Client: The target is bacterial 6-carboxy-5,6,7,8-tetrahydropterin synthase.

Target sequence: MDIFRIFHLQCARRLPALPDSHPCSRMHGHSFKVELTLSGELDPKLGWVLDFADIEAAWQPLHAALDHRTLNDIAGLENPTSENLAIWLWQQLKPALPGLSQIKVMETHDSGCVYRGAP

Starting minibinder: GYYSNLPDEDLTDEFWDYANRKYEERYRREARESGLSGKELQKYMDKNFWKYFEEYWEEWKRLQ

Co-folded model of the target and the binder:
Amino acid sequence: MDIFRIFHLQCARRLPALPDSHPCSRMHGHSFKVELTLSGELDPKLGWVLDFADIEAAWQPLHAALDHRTLNDIAGLENPTSENLAIWLWQQLKPALPGLSQIKVMETHDSGCVYRGAP
Amino acid sequence: GYYSNLPDEDLTDEFWDYANRKYEERYRREARESGLSGKELQKYMDKNFWKYFEEYWEEWKRLQ
């Protein structure tokens, strides 16, 4: 059974690997949606996979570190593509959320990336 | 959040489009007028990014 929770971030970033002629090479503001999917069996007594409050508790330190921040200033996010953000988030969250099976990072209402951990 | 003047949950794609466009205009102006270029200009603009976006948010609110 899969469960999910969506979180919102407002961040600044630049993509330093791009040429100066590319607009994303300069700092710009972005809204991101981050969907965390956890997979597991139903608890036979409670009837859930995990308490959503535990997902929220694991997210809260990352929200404080990322929201209204410049992603490039964060160790490991010096080139903060949506893909690298998803990988970085996975590395931070997986120890606290062993059932984490997917992170989706949406840059727009209709585009983003999906990361399922290292092969 | 680190900035008290930018709301956590009220920032729309329309605001970001407006503010990013204003920032690009300022970036071009600073490139012509500041005497800075390359990484020095980037560093200057990066340090001021959130201050400028607070200004753009206040302007945006008045346009609504």
């Amino acid at each position: 059974m899969d469960i999910f929770r969506i979180f919102h971030l407002q961040c600044a970033r630049r993509l330093p690997a791009l040429p100066d002629s590319h607009p994303c090479s300069r700092m710009h503001g972005h809204s991101f949606k981050v969907e965390l999917t956890l997979s597991g069996e139903l608890d036979p007594k409670l009837g859930w996979v995990l308490d959503f409050a535990d997902i929220e508790a694991a997210w809260q330190p990352l929200h404080a570190a990322l929201d209204h921040r410049t992603l490039n200033d964060i160790a490991g996010l010096e080139n903060p593509t949506s893909e690298n953000l998803a990988i970085w988030l996975w590395q931070q969250l997986k120890p606290a959320l062993p059932g984490l099976s997917q992170i989706k990072v949406m840059e727009t209402h209709d585009s983003g990336c999906v990361y399922r951990g290292a092969p | 959040g680190y900035y008290s003047n930018l709301p956590d949950e009220d920032l729309t794609d329309e605001f970001w489009d407006y503010a990013n466009r204003k920032y690009e205009e300022r970036y071009r102006r600073e490139a012509r007028e500041s005497g800075l270029s390359g990484k020095e200009l980037q560093k200057y603009m990066d340090k001021n990014f959130w201050k400028y976006f607070e200004e753009y948010w206040e302007e945006w609110k008045r346009l609504q």

Consultant: Every structure and outcome here is predicted by computation rather than measured.

Client: The first trial swaps binder arginine 28, which has no steady target contact, to aspartate. Does recognition improve?

Consultant: Yes, predicted recognition improves. Asp28 forms a salt bridge with target Arg26, so replacing a positive charge with a negative one probably suits this spot. This becomes the incumbent, the design that swaps build on and are compared with.

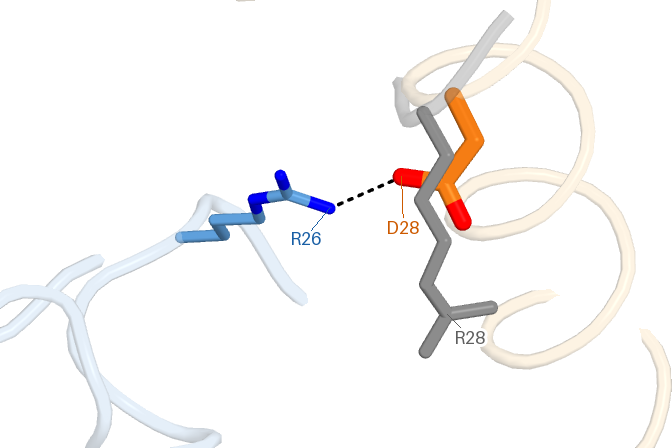
Arginine 28 to aspartate beside target Arg26, with the old side chain gray, the new orange and target residues blue. These views use one predicted model apiece and draw its polar contacts as dashes; a bond that most other predictions lack is treated as absent in the text.

Client: Next come aspartate 46 to glutamine and tryptophan 50 to tyrosine. Asp46 salt-bridges target Arg14 and touches Met27; Trp50 lies against target Cys11, Ala12, His68 and Arg69 and hydrogen-bonds to Thr70. Stronger, weaker or unchanged?

Consultant: Predicted to be much weaker. Gln46 keeps only Met27, while Tyr50 gains hydrogen bonds to the target backbone but loses Cys11 and Thr70. Either the missing charge or the smaller ring could be responsible.

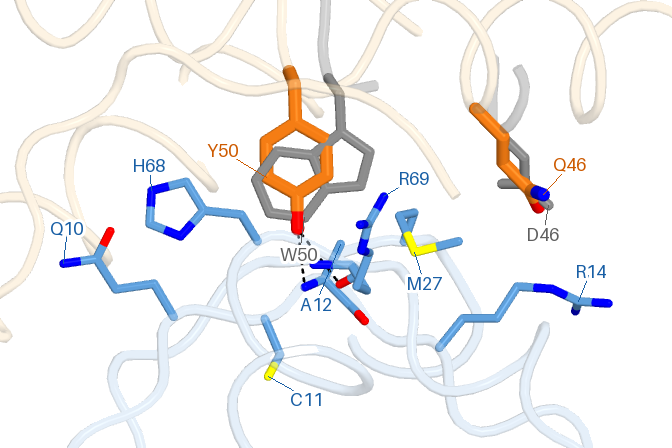
Aspartate 46 to glutamine and tryptophan 50 to tyrosine, near target Ala12, Arg14 and Arg69.

Client: What's the likely effect of asparagine 5 to glutamate with glutamate 24 to aspartate? Asn5 has no steady partner; Glu24 salt-bridges target Arg26.

Consultant: Likely a gain in binding, and both swaps join the incumbent. Glu5 remains unengaged and Asp24 keeps the bridge, so the contacts don't explain the gain.

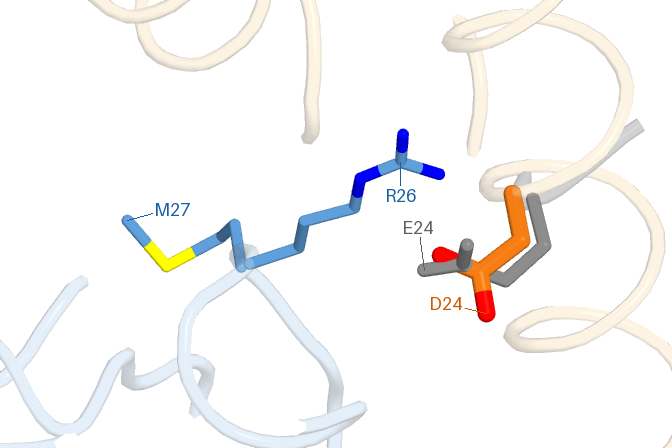
Glutamate 24 to aspartate, near target Arg26 and Met27.

Client: Does aspartate 28 to glutamate with aspartate 46 to glycine improve or worsen binding? They currently pair with target Arg26 and Arg14, respectively.

Consultant: It worsens predicted binding. Glu28 keeps its bridge, but Gly46 loses Arg14 and only grazes target Met27. That loss, or glycine's tendency to loosen helices, may be the cause.

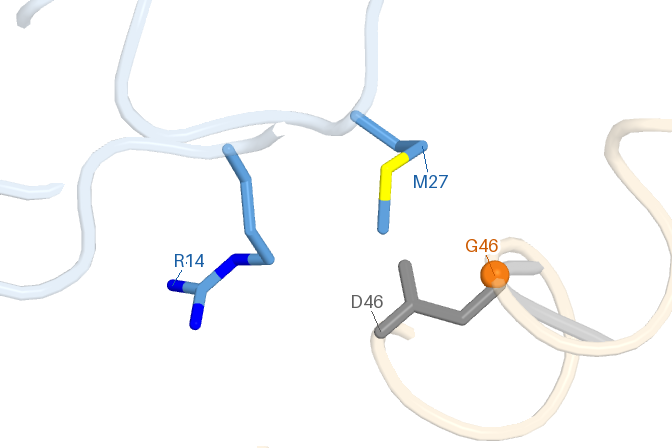
Aspartate 46 to glycine, near target Arg14 and Met27.

Client: Does tryptophan 16 to threonine with asparagine 20 to tyrosine impair binding? Trp16 covers target Gly29 through Ser31 and hydrogen-bonds to Gln10 and Ser31. Asn20 touches target His28 and bonds to Gly29's backbone.

Consultant: Yes, modelled binding is severely impaired. Thr16 hardly reaches Gly29, and Tyr20 bonds to target Pro23's backbone instead. Together they probably loosen the hold on the strand carrying Gly29.

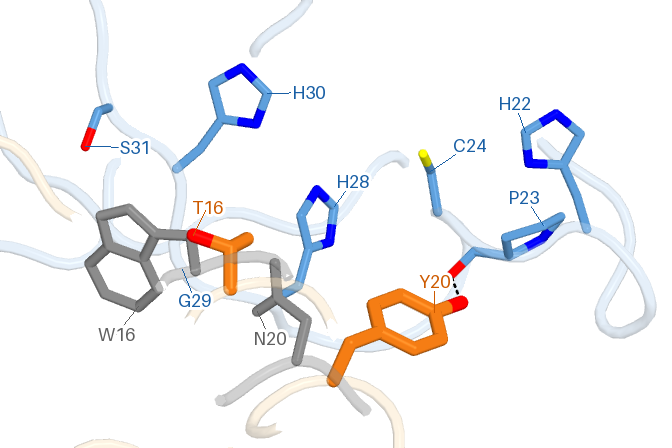
Tryptophan 16 to threonine and asparagine 20 to tyrosine, near target Pro23 and His28 through Ser31.

Client: Binder Asp8 sits near a like charge, target Asp67. Does aspartate 8 to leucine improve recognition?

Consultant: No, computed recognition worsens. Leu8 rests against target His68, but binder Phe53 loses that contact, and binder Leu11 loses its backbone bond to target Ser31. These disturbances may outweigh any relief from repulsion.

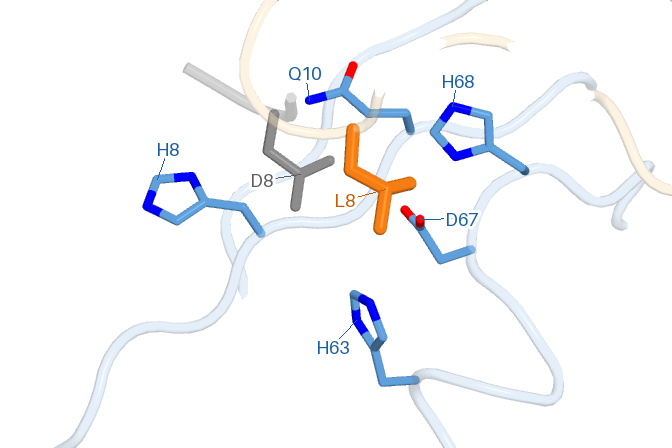
Aspartate 8 to leucine, near target Asp67 and His68.

Client: How would you classify leucine 11 to valine with phenylalanine 49 to tyrosine? Leu11 contacts target Gln10 and Ser31; Phe49 nestles among target Ala12, Met27 and His28.

Consultant: As a weaker predicted binder. Val11 loses the Ser31 bond, and Tyr49 trades His28 for a hydrogen bond to target Gly29's backbone. The new bond apparently cannot offset the losses.

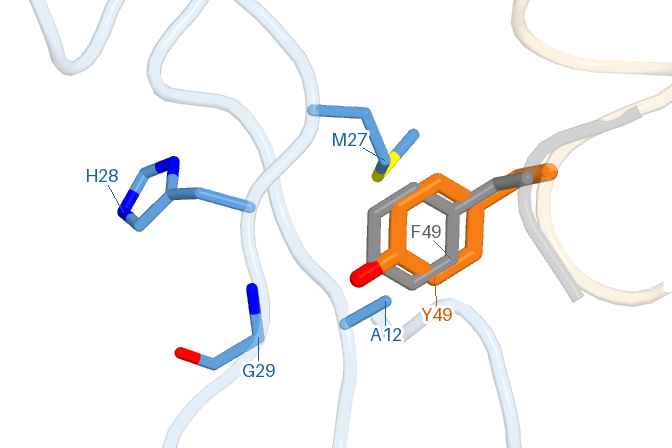
Phenylalanine 49 to tyrosine, near target Ala12, Met27, His28 and Gly29.

Client: What should I expect from leucine 6 to phenylalanine with tyrosine 27 to serine? Leu6 grazes target His68, and Tyr27 leans on target Arg26.

Consultant: A large predicted loss. Phe6 settles against His68, binder Phe53 loses it, and Ser27 makes no lasting contact. Removing the ring beside Arg26 is a plausible cause, though neither swap is tried alone.

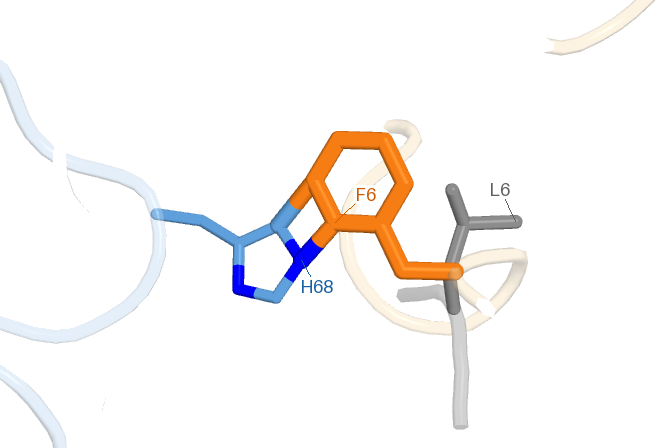
Leucine 6 to phenylalanine, near target His68.

Client: Does aspartate 13 to tyrosine with asparagine 20 to threonine help or hurt? The old residues hydrogen-bond to the target backbone at His109 and Gly29, respectively.

Consultant: It hurts predicted binding badly. Tyr13 keeps its bond and adds packing against target Thr108 and His109, but Thr20 loses Gly29 and merely brushes His28. Threonine may be too short to replace asparagine's amide.

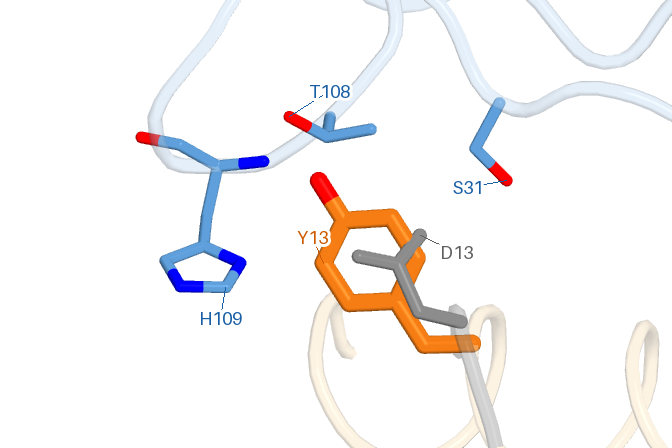
Aspartate 13 to tyrosine, near target Thr108 and His109.

Client: Is binding impaired by tryptophan 16 to alanine with aspartate 46 to leucine? Trp16 covers the target's Gly29 strand, and Asp46 pairs with target Arg14.

Consultant: Yes, expected binding drops. Ala16 scarcely meets Gly29, while Leu46 touches target Arg14 and Met27 without a salt bridge. Lost aromatic surface and lost charge could both contribute.

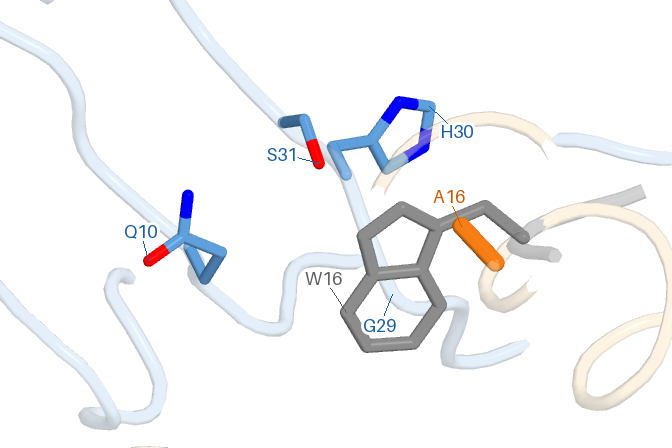
Tryptophan 16 to alanine, near target Gln10 and Gly29 through Ser31.

Client: Does recognition improve with aspartate 8 to tyrosine and tyrosine 27 to tryptophan? Asp8 neighbors target Asp67, and Tyr27 rests on target Arg26.

Consultant: No, predicted recognition worsens. Tyr8 touches target His68 and makes a backbone hydrogen bond with Gln10, while Trp27 retains Arg26. These contacts offer no clear explanation.

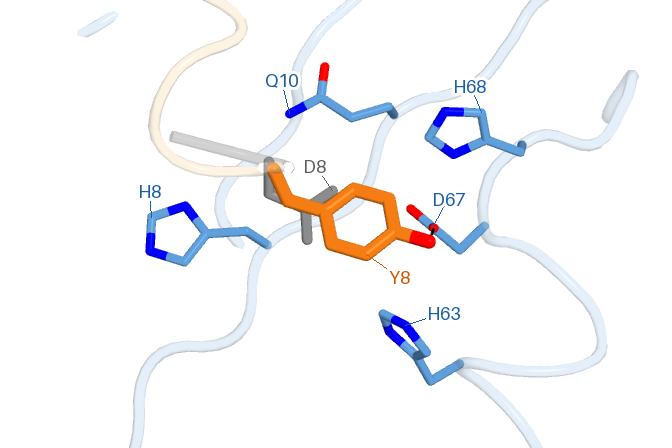
Aspartate 8 to tyrosine, near target Gln10, Asp67 and His68.

Client: Take aspartate 24 to serine with phenylalanine 49 to histidine. Asp24 bridges to target Arg26; Phe49 sits against target Ala12, Met27 and His28. Stronger, weaker or unchanged?

Consultant: Far weaker, as modelled. Ser24 loses the bridge, His49 only skims Ala12, and the binder shifts on the target, with its Trp50 leaving target Cys11 and Ala12. Losing both a charge pair and nonpolar packing probably unseats it.

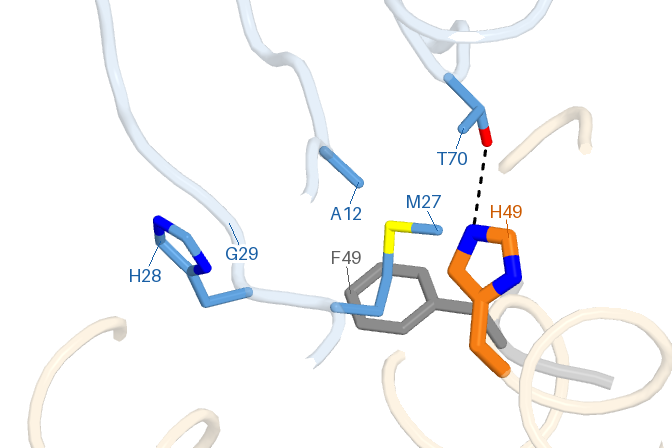
Phenylalanine 49 to histidine, near target Ala12, Met27 and His28.

Client: What's the likely effect of tyrosine 18 to phenylalanine with phenylalanine 53 to valine? Tyr18 has no steady target contact; Phe53 touches target His68.

Consultant: A predicted gain, so both enter the incumbent. Neither new residue steadily touches the target, but backbone hydrogen bonds appear from binder Leu6 to target His68 and binder Leu11 to target Gln10. Perhaps the binder's loop settles better, though neither swap can take sole credit.

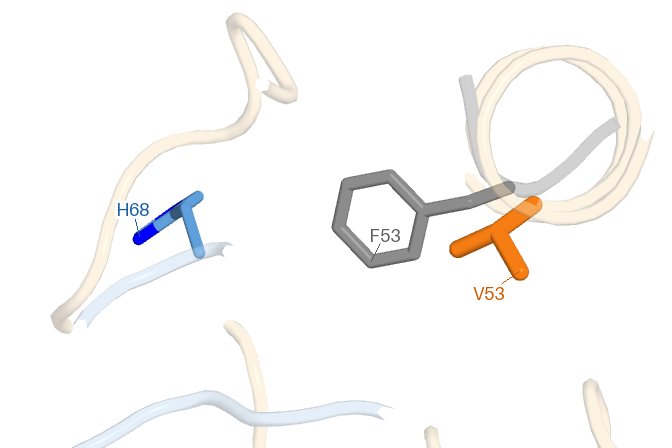
Phenylalanine 53 to valine, near target His68.

Client: Is binding better or worse after aspartate 24 to glycine with phenylalanine 49 to isoleucine? Asp24 still pairs with target Arg26, and Phe49 meets target Ala12, Met27 and His28.

Consultant: Much worse, by prediction. Gly24 cannot form the bridge, and Ile49 keeps Ala12 and Met27 but misses His28. Binder Leu11, Asp13 and Trp16 also shed contacts, suggesting a wider loosening.

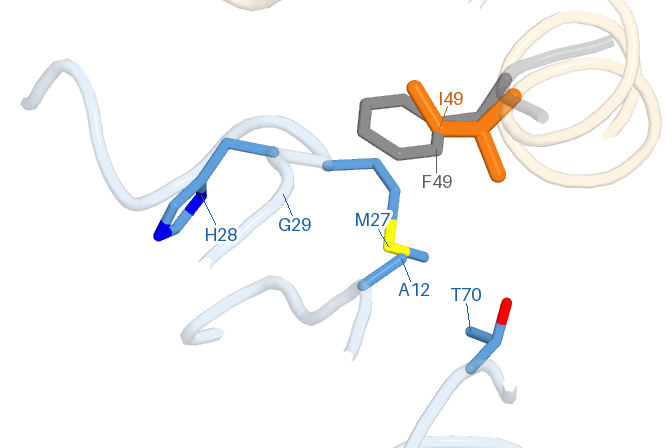
Phenylalanine 49 to isoleucine, near target Ala12, Met27 and His28.

Client: Does tyrosine 2 to proline with the binder's own arginine 26 to lysine impair binding? Tyr2 brushes target His68 and Arg69; the arginine has no steady target partner.

Consultant: No, predicted binding is essentially intact, and the incumbent stays. Neither new residue engages the target. Both positions seem peripheral, although binder Trp16 loses its bond to target Ser31.

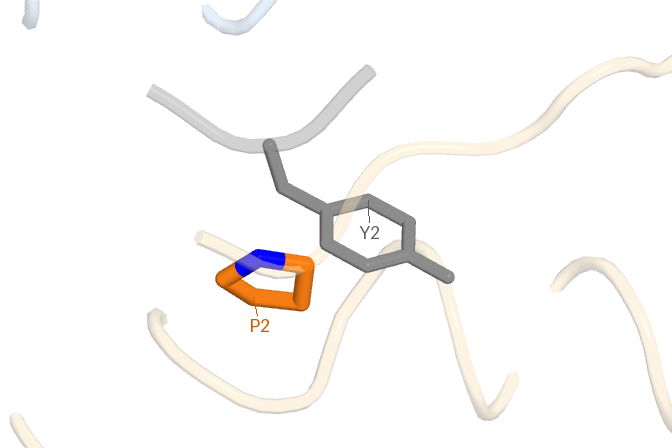
Tyrosine 2 to proline, with no target residue close enough to draw.

Client: Does threonine 12 to serine improve recognition? Thr12 lightly touches target Ser31.

Consultant: No, computed recognition is about the same, so the swap is not kept. Ser12 makes the same glancing contact, suggesting threonine's methyl matters little. Binder Asp8 and Leu11 lose backbone bonds to target Gln10 without evident cost.

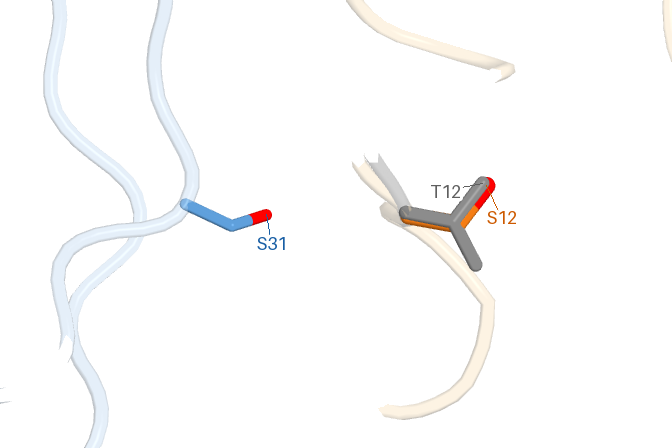
Threonine 12 to serine, near target Ser31.

Client: Which design ranks best overall?

Consultant: The one carrying Glu5, Phe18, Asp24, Asp28 and Val53. It is predicted to bind far better than the start, with a confidently modelled interface.

Final sequence: GYYSELPDEDLTDEFWDFANRKYDERYDREARESGLSGKELQKYMDKNFWKYVEEYWEEWKRLQ

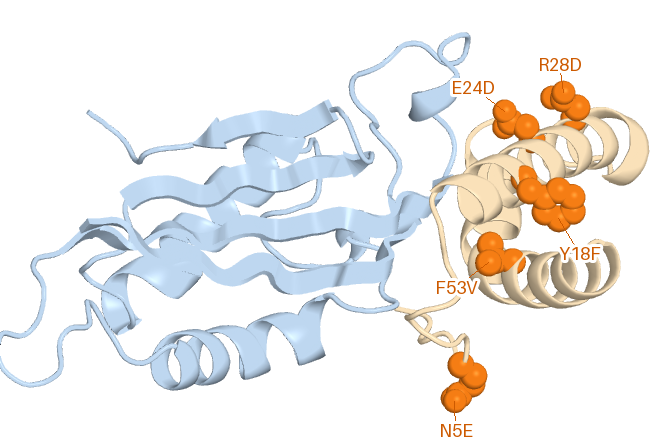
The final complex, with the target pale blue, the binder pale orange and side chains differing from the start as orange spheres.

Client: What does this target want from a binder?

Consultant: The predictions favor acidic side chains facing its arginines: binder Asp24 and Asp28 at target Arg26, and binder Asp46 at target Arg14. They also favor specific aromatics: binder Trp16 over target Gly29 through Ser31, Tyr27 against target Arg26, Phe49 among target Ala12, Met27 and His28, and Trp50 by target Cys11, His68 and Arg69. Binder Asn20 supplies an amide for the backbone of target Gly29.

They disfavor neutralizing those acids, shrinking those rings or replacing Asn20, though the evidence comes mostly from paired swaps. Extra bulk is no remedy, since variants with tryptophan at binder position 27 or tyrosine at 49 also rank lower. At binder position 8, they favor keeping aspartate and avoiding leucine or tyrosine, despite the nearby like charge.